The target was phosphatidylglycerophosphatase and protein-tyrosine phosphatase 1 from Pancrustacea, in a sequence that may be one domain of the protein.

Target: MAPTYTRERRKGRCFLQFKRKLKKTCKSKTMGRLFARVTFVPSLIFNIFMERVSSRRWFDRIDNRVILGALPFKSMTKQLVETERVRGVISMNEDYELKWLSNMKRDWENSGVKFLQLSTVDIFEAPCQEKLKKGVEFIQDFDKSDSDGLVYVHCKAGRTRSATLVACYLMAKYKLTPEAAVSHMQSVRSHIWLGPKQYEALHTYHNRLGER

Starting binder, a 66-residue minibinder: DDDDDDDDEEEEVMLLALRLPPEFFREAFEVYREHQRAAAASGSPESESKRALERTLDRLFDEYFA

Computed backbone of the complex, before any changes:
């Protein structure tokens, strides 16, 4: 290659070294959590940007009961309750992700909305099986009550933590494999992203359904 | 210089994480501006143009944060 680097090539090498160092540092559970907290606001700004410049929607209806979406800002409450007929919300967010920009339990309940928080660390962890079970049962209770209300299931971006839960719901309700559940969600919300830890959680959940 | 401490690792992660967003958004805005120029000149359907932009920006985001 040429003996001198262009600005793009120098940036590429610095970026690659930087990324390697970051991955090494974030292997620990504690450092991964710190990284997720520090990058929360930038990631949220990126989500807003992508909604504005691409075909992405903030939320998508997955079936007759569930909407999968990104962080519902306080200003969206009226739209979700009145237009979308949301009567239940499941948040996969930790408290720091909700505190200033979104509704917490009391806020949702004051709007007549049942709220379940299943706090899960962004990016580096999948929801545990007990959280997945609680989330699916919460949605199933709406089916049992013959309610017309929808359940809004969300995390920061509506791509990974919340998608893992909704996949489990689809597996239980429609008797789908993990792959079929993810494929259906992708056909409606194409930017869903589940990594190996999320797929491991889906397969464990699916196996436990088979044990009934 | 205590590089073995958990506090040193936390500081390093925070410093690294703070450097990424300004550089990322500068590049992301440049990608968007170039896309707008190319779309105006191209005649490609708007939906295909937006999907191409989305893929490019996702790849860029992953390079920085994934």
């Amino acid at each position: 290659m040429a003996p001198t680097y262009t600005r793009e090539r120098r940036k590429g090498r610095c970026f690659l070294q930087f990324k390697r160092k970051l991955k090494k540092t974030c292997k620990s559970k504690t450092m991964g959590r710190l990284f997720a907290r520090v990058t929360f606001v930038p990631s949220l700004i990126f989500n807003i940007f992508m909604e504005r410049v691409s075909s992405r929607r903030w939320f998508d209806r997955i079936d007759n009961r569930v909407i999968l979406g990104a962080l519902p800002f306080k200003s969206m409450t009226k739209q979700l309750v009145e237009t979308e007929r949301v009567r239940g919300v499941i948040s996969m967010n930790e408290d720091y992700e909700l505190k200033w920009l979104s509704n917490m339990k009391r806020d949702w309940e004051n709007s007549g909305v049942k709220f379940l928080q299943l706090s899960t660390v962004d990016i580096f962890e999948a929801p545990c099986q007990e959280k997945l079970k609680k989330g699916v049962e919460f949605i199933q209770d709406f089916d049992k009550s013959d309610s017309d209300g929808l359940v809004y299931v969300h995390c920061k971006a509506g791509r990974t933590r919340s998608a893992t839960l909704v996949a489990c719901y689809l597996m239980a309700k429609y008797k789908l494999t993990p792959e079929a559940a993810v494929s259906h969600m992708q056909s409606v919300r194409s930017h869903i992203w589940l990594g190996p830890k999320q797929y491991e959680a889906l397969h464990t959940y699916h196996n436990r359904l088979g044990e009934r | 210089d205590d590089d073995d401490d958990d506090d040193d690792e936390e500081e390093e992660v925070m410093l690294l994480a703070l450097r990424l967003p300004p550089e990322f958004f500068r590049e992301a805005f440049e990608v968007y501006r170039e896309h707008q120029r190319a779309a105006a000149a191209s005649g490609s359907p708007e939906s295909e143009s937006k999907r191409a932009l989305e893929r490019t920006l996702d790849r860029l985001f992953d390079e920085y944060f994934a």

Every structure and binding outcome described here was estimated computationally from predicted interfaces; none has been measured.

The first mutant carried R19L/A28E, both on the binder's first helix. It was likely a setback, and by prediction a large one. Neither Arg19 nor Ala28 had made a steady contact with the target, and the mutant gave no binding pose reliable enough to read. The earlier contacts therefore don't explain the loss, and the reference remained the starting design.

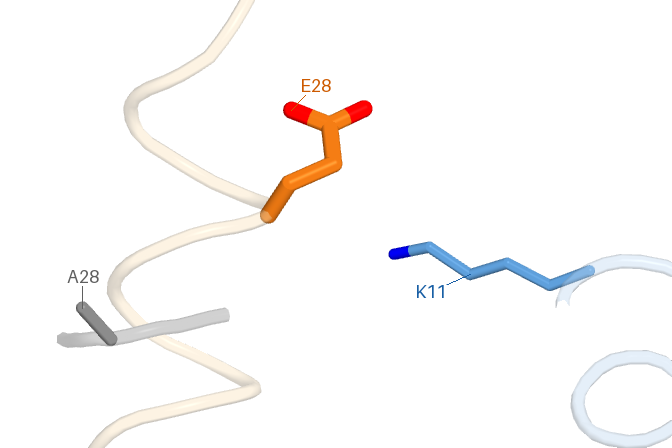
Close-up of A28E laid onto the earlier pose, with the old side chain in gray, the new one in orange and the target's Lys11 in blue. Here and below, any dashes link polar atoms that lie close in one sampled model; a bond that most other predictions lack is treated as absent in the text.

Next came L57Q/F61W, on the binder's second helix. With the reference as the baseline, this pair was predicted to lower affinity for the target sharply. Leu57 had packed against the target's Phe46, Phe49 and Met50, and Phe61 against its Ser43 and Phe46. No trustworthy pose replaced those contacts. Putting a polar glutamine among greasy side chains may have hurt, but the bulkier Trp61 came with it, so the blame can't be divided. The reference stayed put.

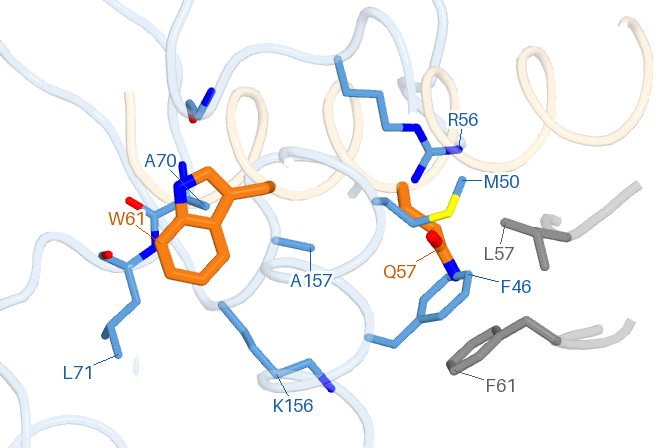
Close-up of L57Q and F61W laid onto the earlier pose, with target residues including Phe46, Met50, Arg56 and Trp58.

D62N was a single mutation on the second helix. As long as it was included, the binder was expected to outbind the reference. Asp62 had only grazed the target's Lys19, and Asn62 did the same. The visible change was nearby, where the binder's Asp58 gained a salt bridge with the target's Arg159. That pairing of opposite charges probably contributed. D62N was carried forward as the new reference.

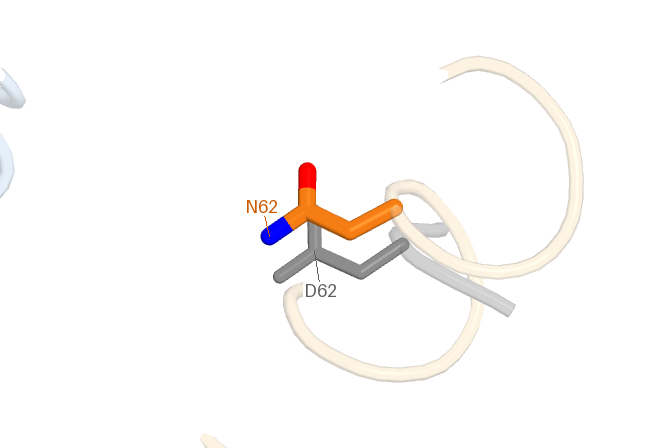
Close-up of D62N, where no target residue is close enough to be drawn.

The following mutant combined F24W and E30Q on the first helix with F61V on the second. The F24W/E30Q/F61V substitution was predicted to reduce affinity for the target severely. Phe24 and Phe61 had both packed on the target's Phe46, while Glu30 had touched nothing steadily. The model offered no dependable pose for the mutant. Valine is smaller than phenylalanine and has no ring, so a poorly filled contact at 61 is one possible reason, though F24W could equally be at fault. The reference was unchanged.

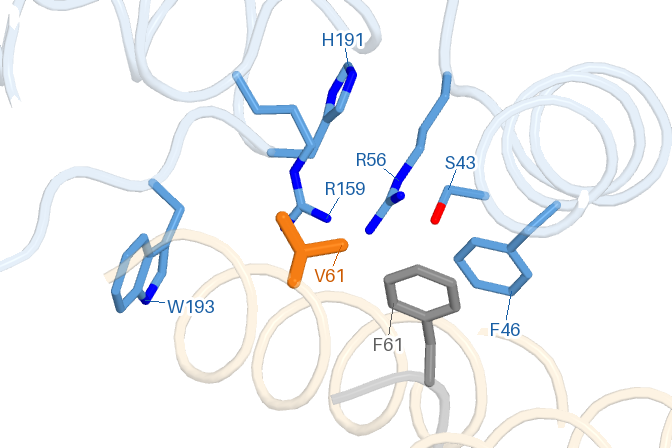
Close-up of F61V laid onto the earlier pose, with target residues including Ser43, Phe46, Arg159 and Trp193.

Y64F/F65Y in effect swapped two neighboring aromatic residues near the end of the second helix. The Y64F/F65Y variant was a drop, predicted to bind the target much worse. Tyr64 had packed on the target's Phe15 and Phe65 on its Thr39, and neither contact could be traced in a credible new pose. Both positions stayed aromatic, so the likelier issue was where the hydroxyl group sat, but the two mutations weren't separated. The reference held.

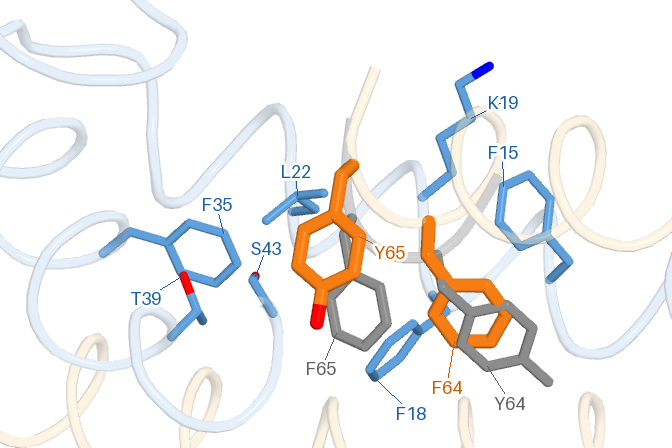
Close-up of Y64F and F65Y, with target residues including Phe15, Lys19, Phe35 and Thr39.

L16I/Y64L touched both helices. It was likely a setback, again a large one in the predictions. Leu16 had packed on the target's Phe18 and Leu22, and Tyr64 on its Phe15; the mutant had no reliable pose to compare. Y64L removed an aromatic ring that had faced Phe15, which may have mattered, but L16I can't be cleared. The reference didn't change.

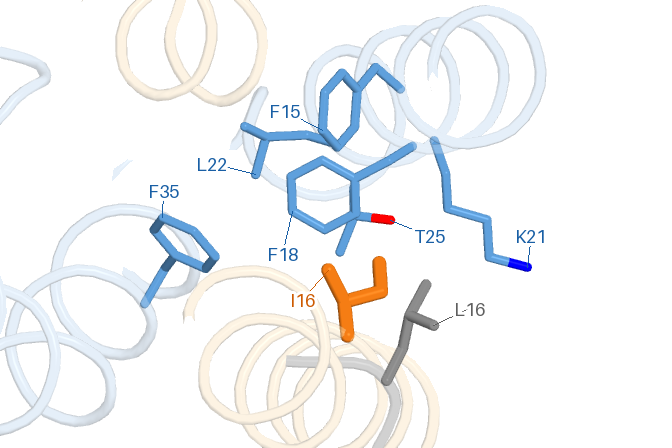
Close-up of L16I, with target residues including Phe18, Lys21, Leu22 and Phe35.

E10Q/R19Y followed, both on the first helix. With the reference as the baseline, this mutant was predicted to keep affinity for the target about level. Glu10 had packed on the target's Met31, and Gln10 kept that contact and added Leu34. Arg19 had brushed Phe15, whereas Tyr19 made no steady contact. Gln10 is close in size to glutamate, which fits the small effect. The mutant was not adopted.

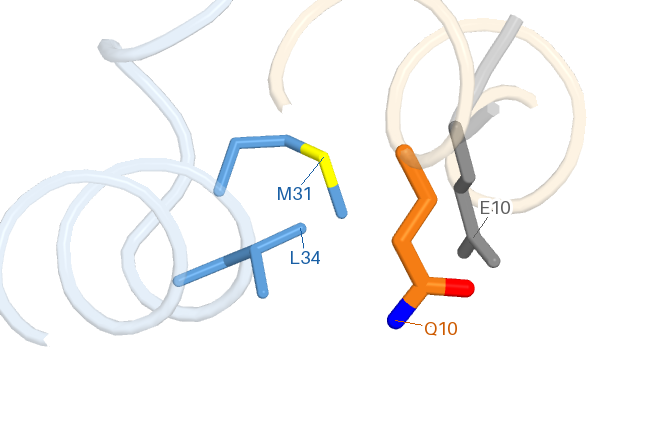
Close-up of E10Q, with the target's Met31 and Leu34.

K50R was a single mutation at the start of the second helix. As long as it was included, the binder was predicted to underperform the reference. Lys50 had packed on the target's Ser54, and so did Arg50. Both side chains are positively charged, and the listed contacts don't explain the loss. The reference kept Lys50.

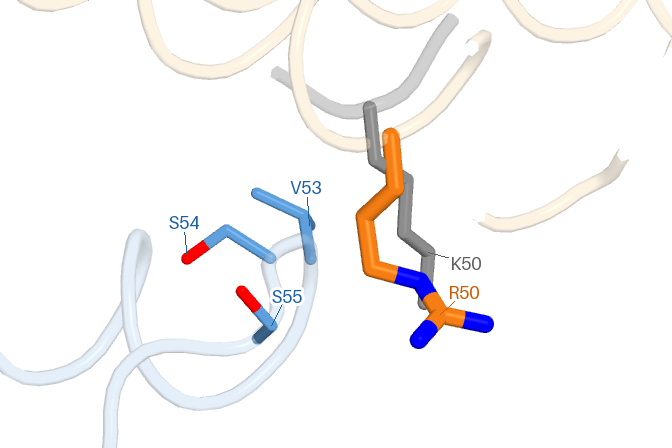
Close-up of K50R, with the target's Val53, Ser54 and Ser55.

L20Q/E30Q returned to the first helix. The substitution was predicted to reduce affinity for the target. Leu20 had packed on the target's Phe15, Lys19 and Phe35; Gln20 packed on Phe18 alone. Contacts from the binder's Val13, Leu16 and Ala17 also disappeared, while Met14 gained one with Met31. Position 30 made no steady contact before or after, so the polar side chain at 20, in a hydrophobic setting, is the more plausible cause. Leu20 was retained.

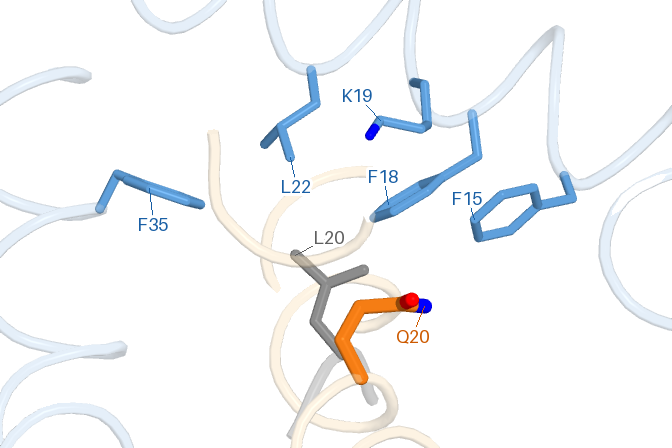
Close-up of L20Q, with the target's Phe15, Phe18, Lys19, Leu22 and Phe35.

The next mutant had R19M on the first helix, F65M on the second and A66G at the chain's end. The R19M/F65M/A66G variant was a drop, predicted to bind the target far worse. Phe65 had packed on the target's Thr39, and the backbone of Ala66 had hydrogen-bonded to its Lys23. Arg19 had done little more than brush Phe15. No dependable pose emerged. Replacing an aromatic ring with flexible methionine may have weakened the packing, but three mutations were in play. The reference stood.

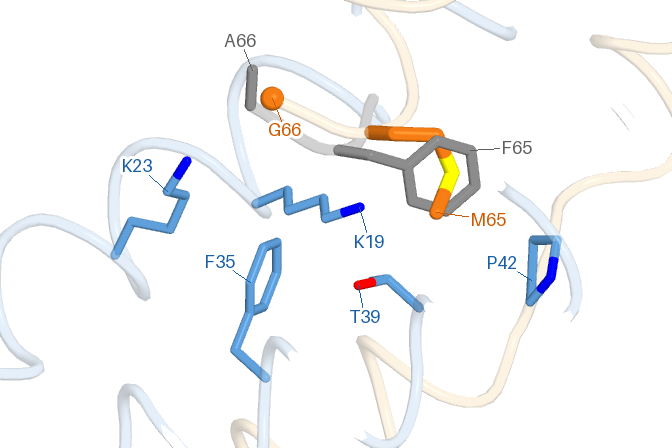
Close-up of F65M and A66G, with target residues including Lys19, Lys23, Thr39 and Pro42.

E30D/E34K lay farther along the first helix. It was likely a wash. Glu30 and Glu34 had made no steady contact with the target, and neither did Asp30 or Lys34. Even the reversed charge at 34 had little predicted effect, as might be expected away from the interface. The reference was kept.

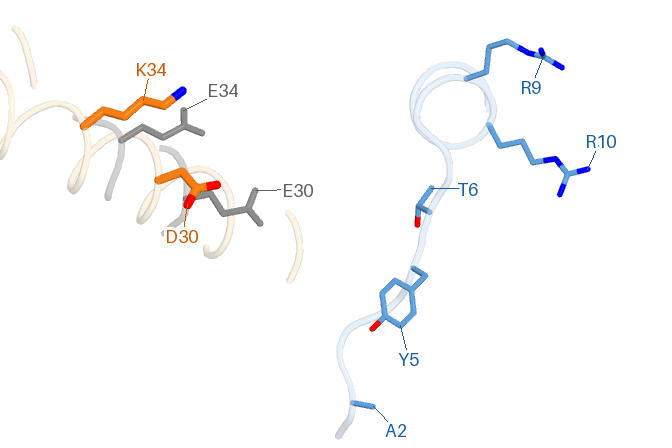
Close-up of E30D and E34K, with target residues including Tyr5, Thr6, Arg9 and Arg10.

A17T/E54Q put one mutation on each helix. With the reference as the baseline, the pair was predicted to raise affinity for the target. Thr17 kept Ala17's packing on Phe35 and Val38. Glu54 had formed a salt bridge with the target's Arg56; Gln54 gave that up, but its side chain hydrogen-bonded to Arg56's backbone and to Ser190, and it also packed on Ser55. Asp58 lost its salt bridge with Arg159, so the gain had a cost. The neutral, polar glutamine plausibly suited this serine-rich patch, although A17T may have shared in the benefit. Both mutations were carried forward.

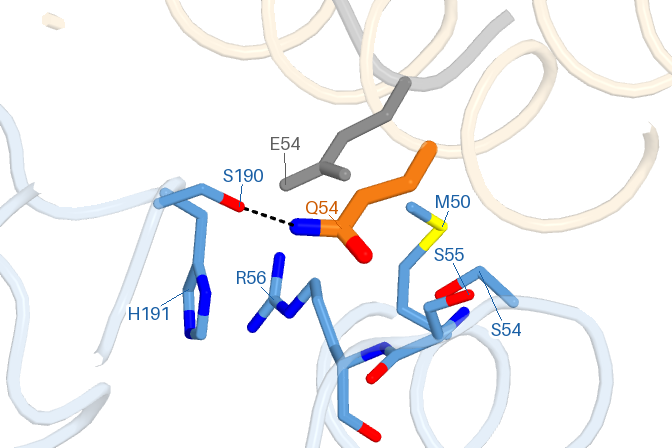
Close-up of E54Q, with target residues including Met50, Ser55, Arg56 and Ser190.

E9G/P21L/K50R brought Arg50 back, now with two changes on the first helix. As long as the three were included, the binder was expected to outbind the reference. Lys50 had packed only on Ser54. Arg50 packed on Val53, Ser54 and Ser55, and its side chain hydrogen-bonded to the backbone of Glu51, Arg52 and Ser54. Leu21 held Pro21's contact with the target's Pro42, and Gly9 made only glancing contact. Arginine's greater hydrogen-bonding capacity may have helped here, but K50R alone had been predicted to hurt in an earlier background, so its value seemed to depend on context. All three mutations joined the reference.

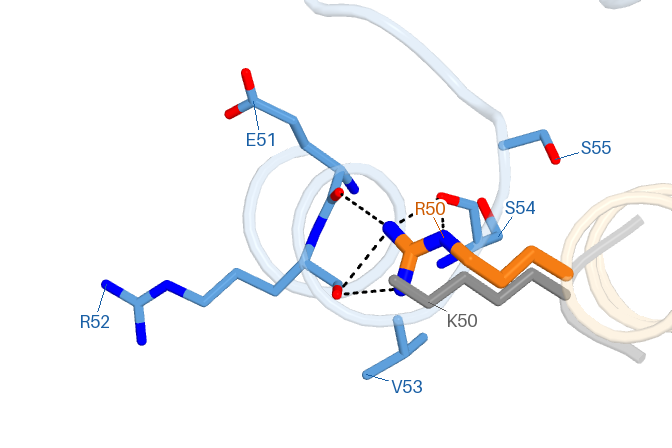
Close-up of K50R, with the target's Glu51, Arg52, Val53, Ser54 and Ser55.

E27K/E63Q changed one glutamate on each helix. The substitution was predicted to be neutral with respect to affinity for the target. Residue 27 made no steady contact in either version. At 63, the binder's backbone hydrogen-bonded to the target's Lys19 before and after, a contact that doesn't depend directly on the side chain. The reference was not updated.

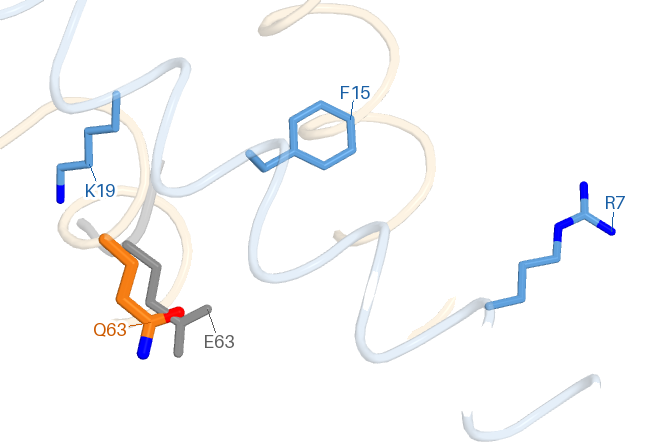
Close-up of E63Q, with the target's Arg7, Phe15 and Lys19.

E63A tested the same position alone, with a much smaller side chain. The E63A variant was predicted to bring no gain and no loss. The backbone hydrogen bond to Lys19 survived again, which suggests that the side chain at 63 contributed little. Glu63 stayed in the reference.

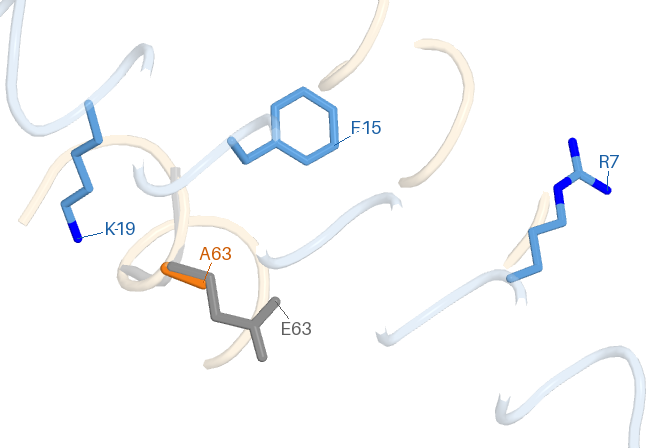
Close-up of E63A, with the target's Arg7, Phe15 and Lys19.

L16D/A66N paired a first-helix mutation with one at the chain's end. It was likely an improvement. Leu16 had packed on the target's Lys21 and Leu22; Asp16 packed on Phe18 and Leu22. Asn66 kept Ala66's packing on Trp193, while its backbone hydrogen bond moved from Lys19 to Lys23. The binder's Thr17, Leu18 and Leu20 gained packing, though Glu12 and Glu63 each lost a hydrogen bond. A negative charge at 16 may have suited this lysine-rich region, but no salt bridge was predicted there, and A66N may deserve some credit. Both mutations were carried forward.

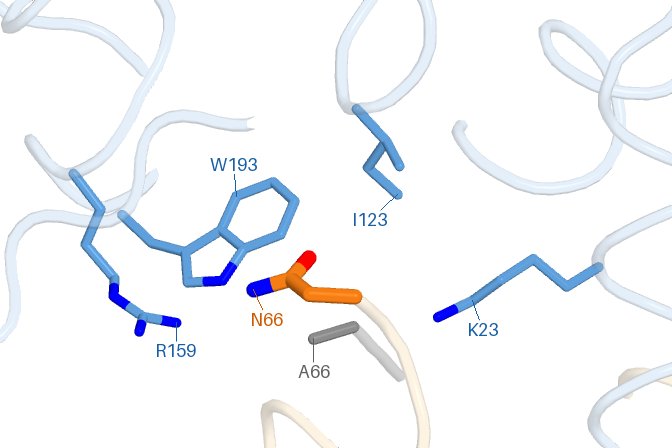
Close-up of A66N, with the target's Lys23, Ile123, Arg159 and Trp193.

D8G/E10Q/F61Y spanned both helices. With the reference as the baseline, it was predicted to keep affinity for the target about the same. Residue 8 made no steady contact in either form. Gln10 preserved Glu10's packing on Thr30, Met31 and Leu34, and Tyr61 preserved Phe61's on Ser43 and Phe46. Keeping an aromatic ring at 61 probably helped maintain that contact. The reference was left as it was.

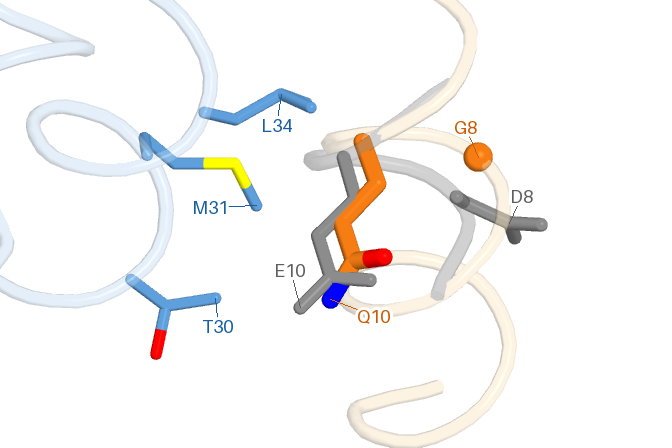
Close-up of D8G and E10Q, with the target's Thr30, Met31 and Leu34.

The overall best was therefore the L16D/A66N mutant, which also carried D62N, A17T, E54Q, E9G, P21L and K50R. It was predicted to bind far better than the starting design.

Final binder: DDDDDDDDGEEEVMLDTLRLLPEFFREAFEVYREHQRAAAASGSPESESRRALQRTLDRLFNEYFN

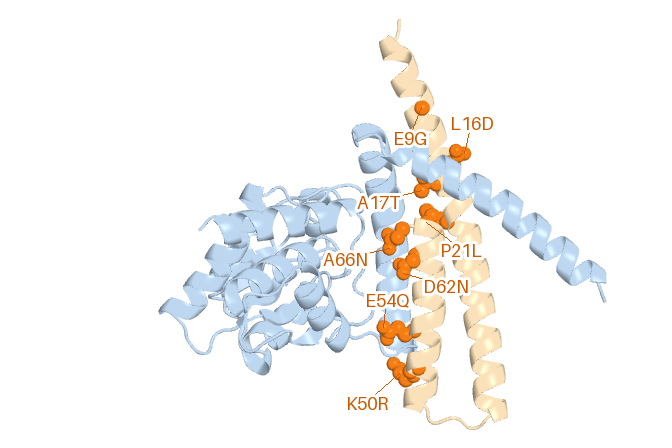
The whole final complex, with the target in pale blue, the binder in pale orange and the side chains that differ from the start as orange spheres.

The predictions favored a binder whose first helix laid hydrophobic side chains along the target's own hydrophobic surface. Leu18, Leu20, Leu21, Phe24 and Phe25 met a strip including Phe15, Phe18, Phe35, Val38, Pro42 and Phe46. A polar residue at 20 was best avoided. Position 16 accepted aspartate, at least alongside A66N.

On the second helix, 61 appeared to want an aromatic ring of moderate size: tyrosine was tolerated, while tryptophan and valine appeared only in failing combinations. Tyr64 and Phe65 were safest left alone, since every mutant that changed them fared far worse, though never with a single mutation. Around the target's Arg56 and nearby serines, polar side chains able to hydrogen-bond were favored, with Gln54 and Arg50 the clearest examples, though arginine's benefit depended on its background. Asn62 was the one gain isolated on its own, and in the final model it hydrogen-bonded to Arg159. Positions 10 and 63 tolerated the changes tried, so they offered little leverage.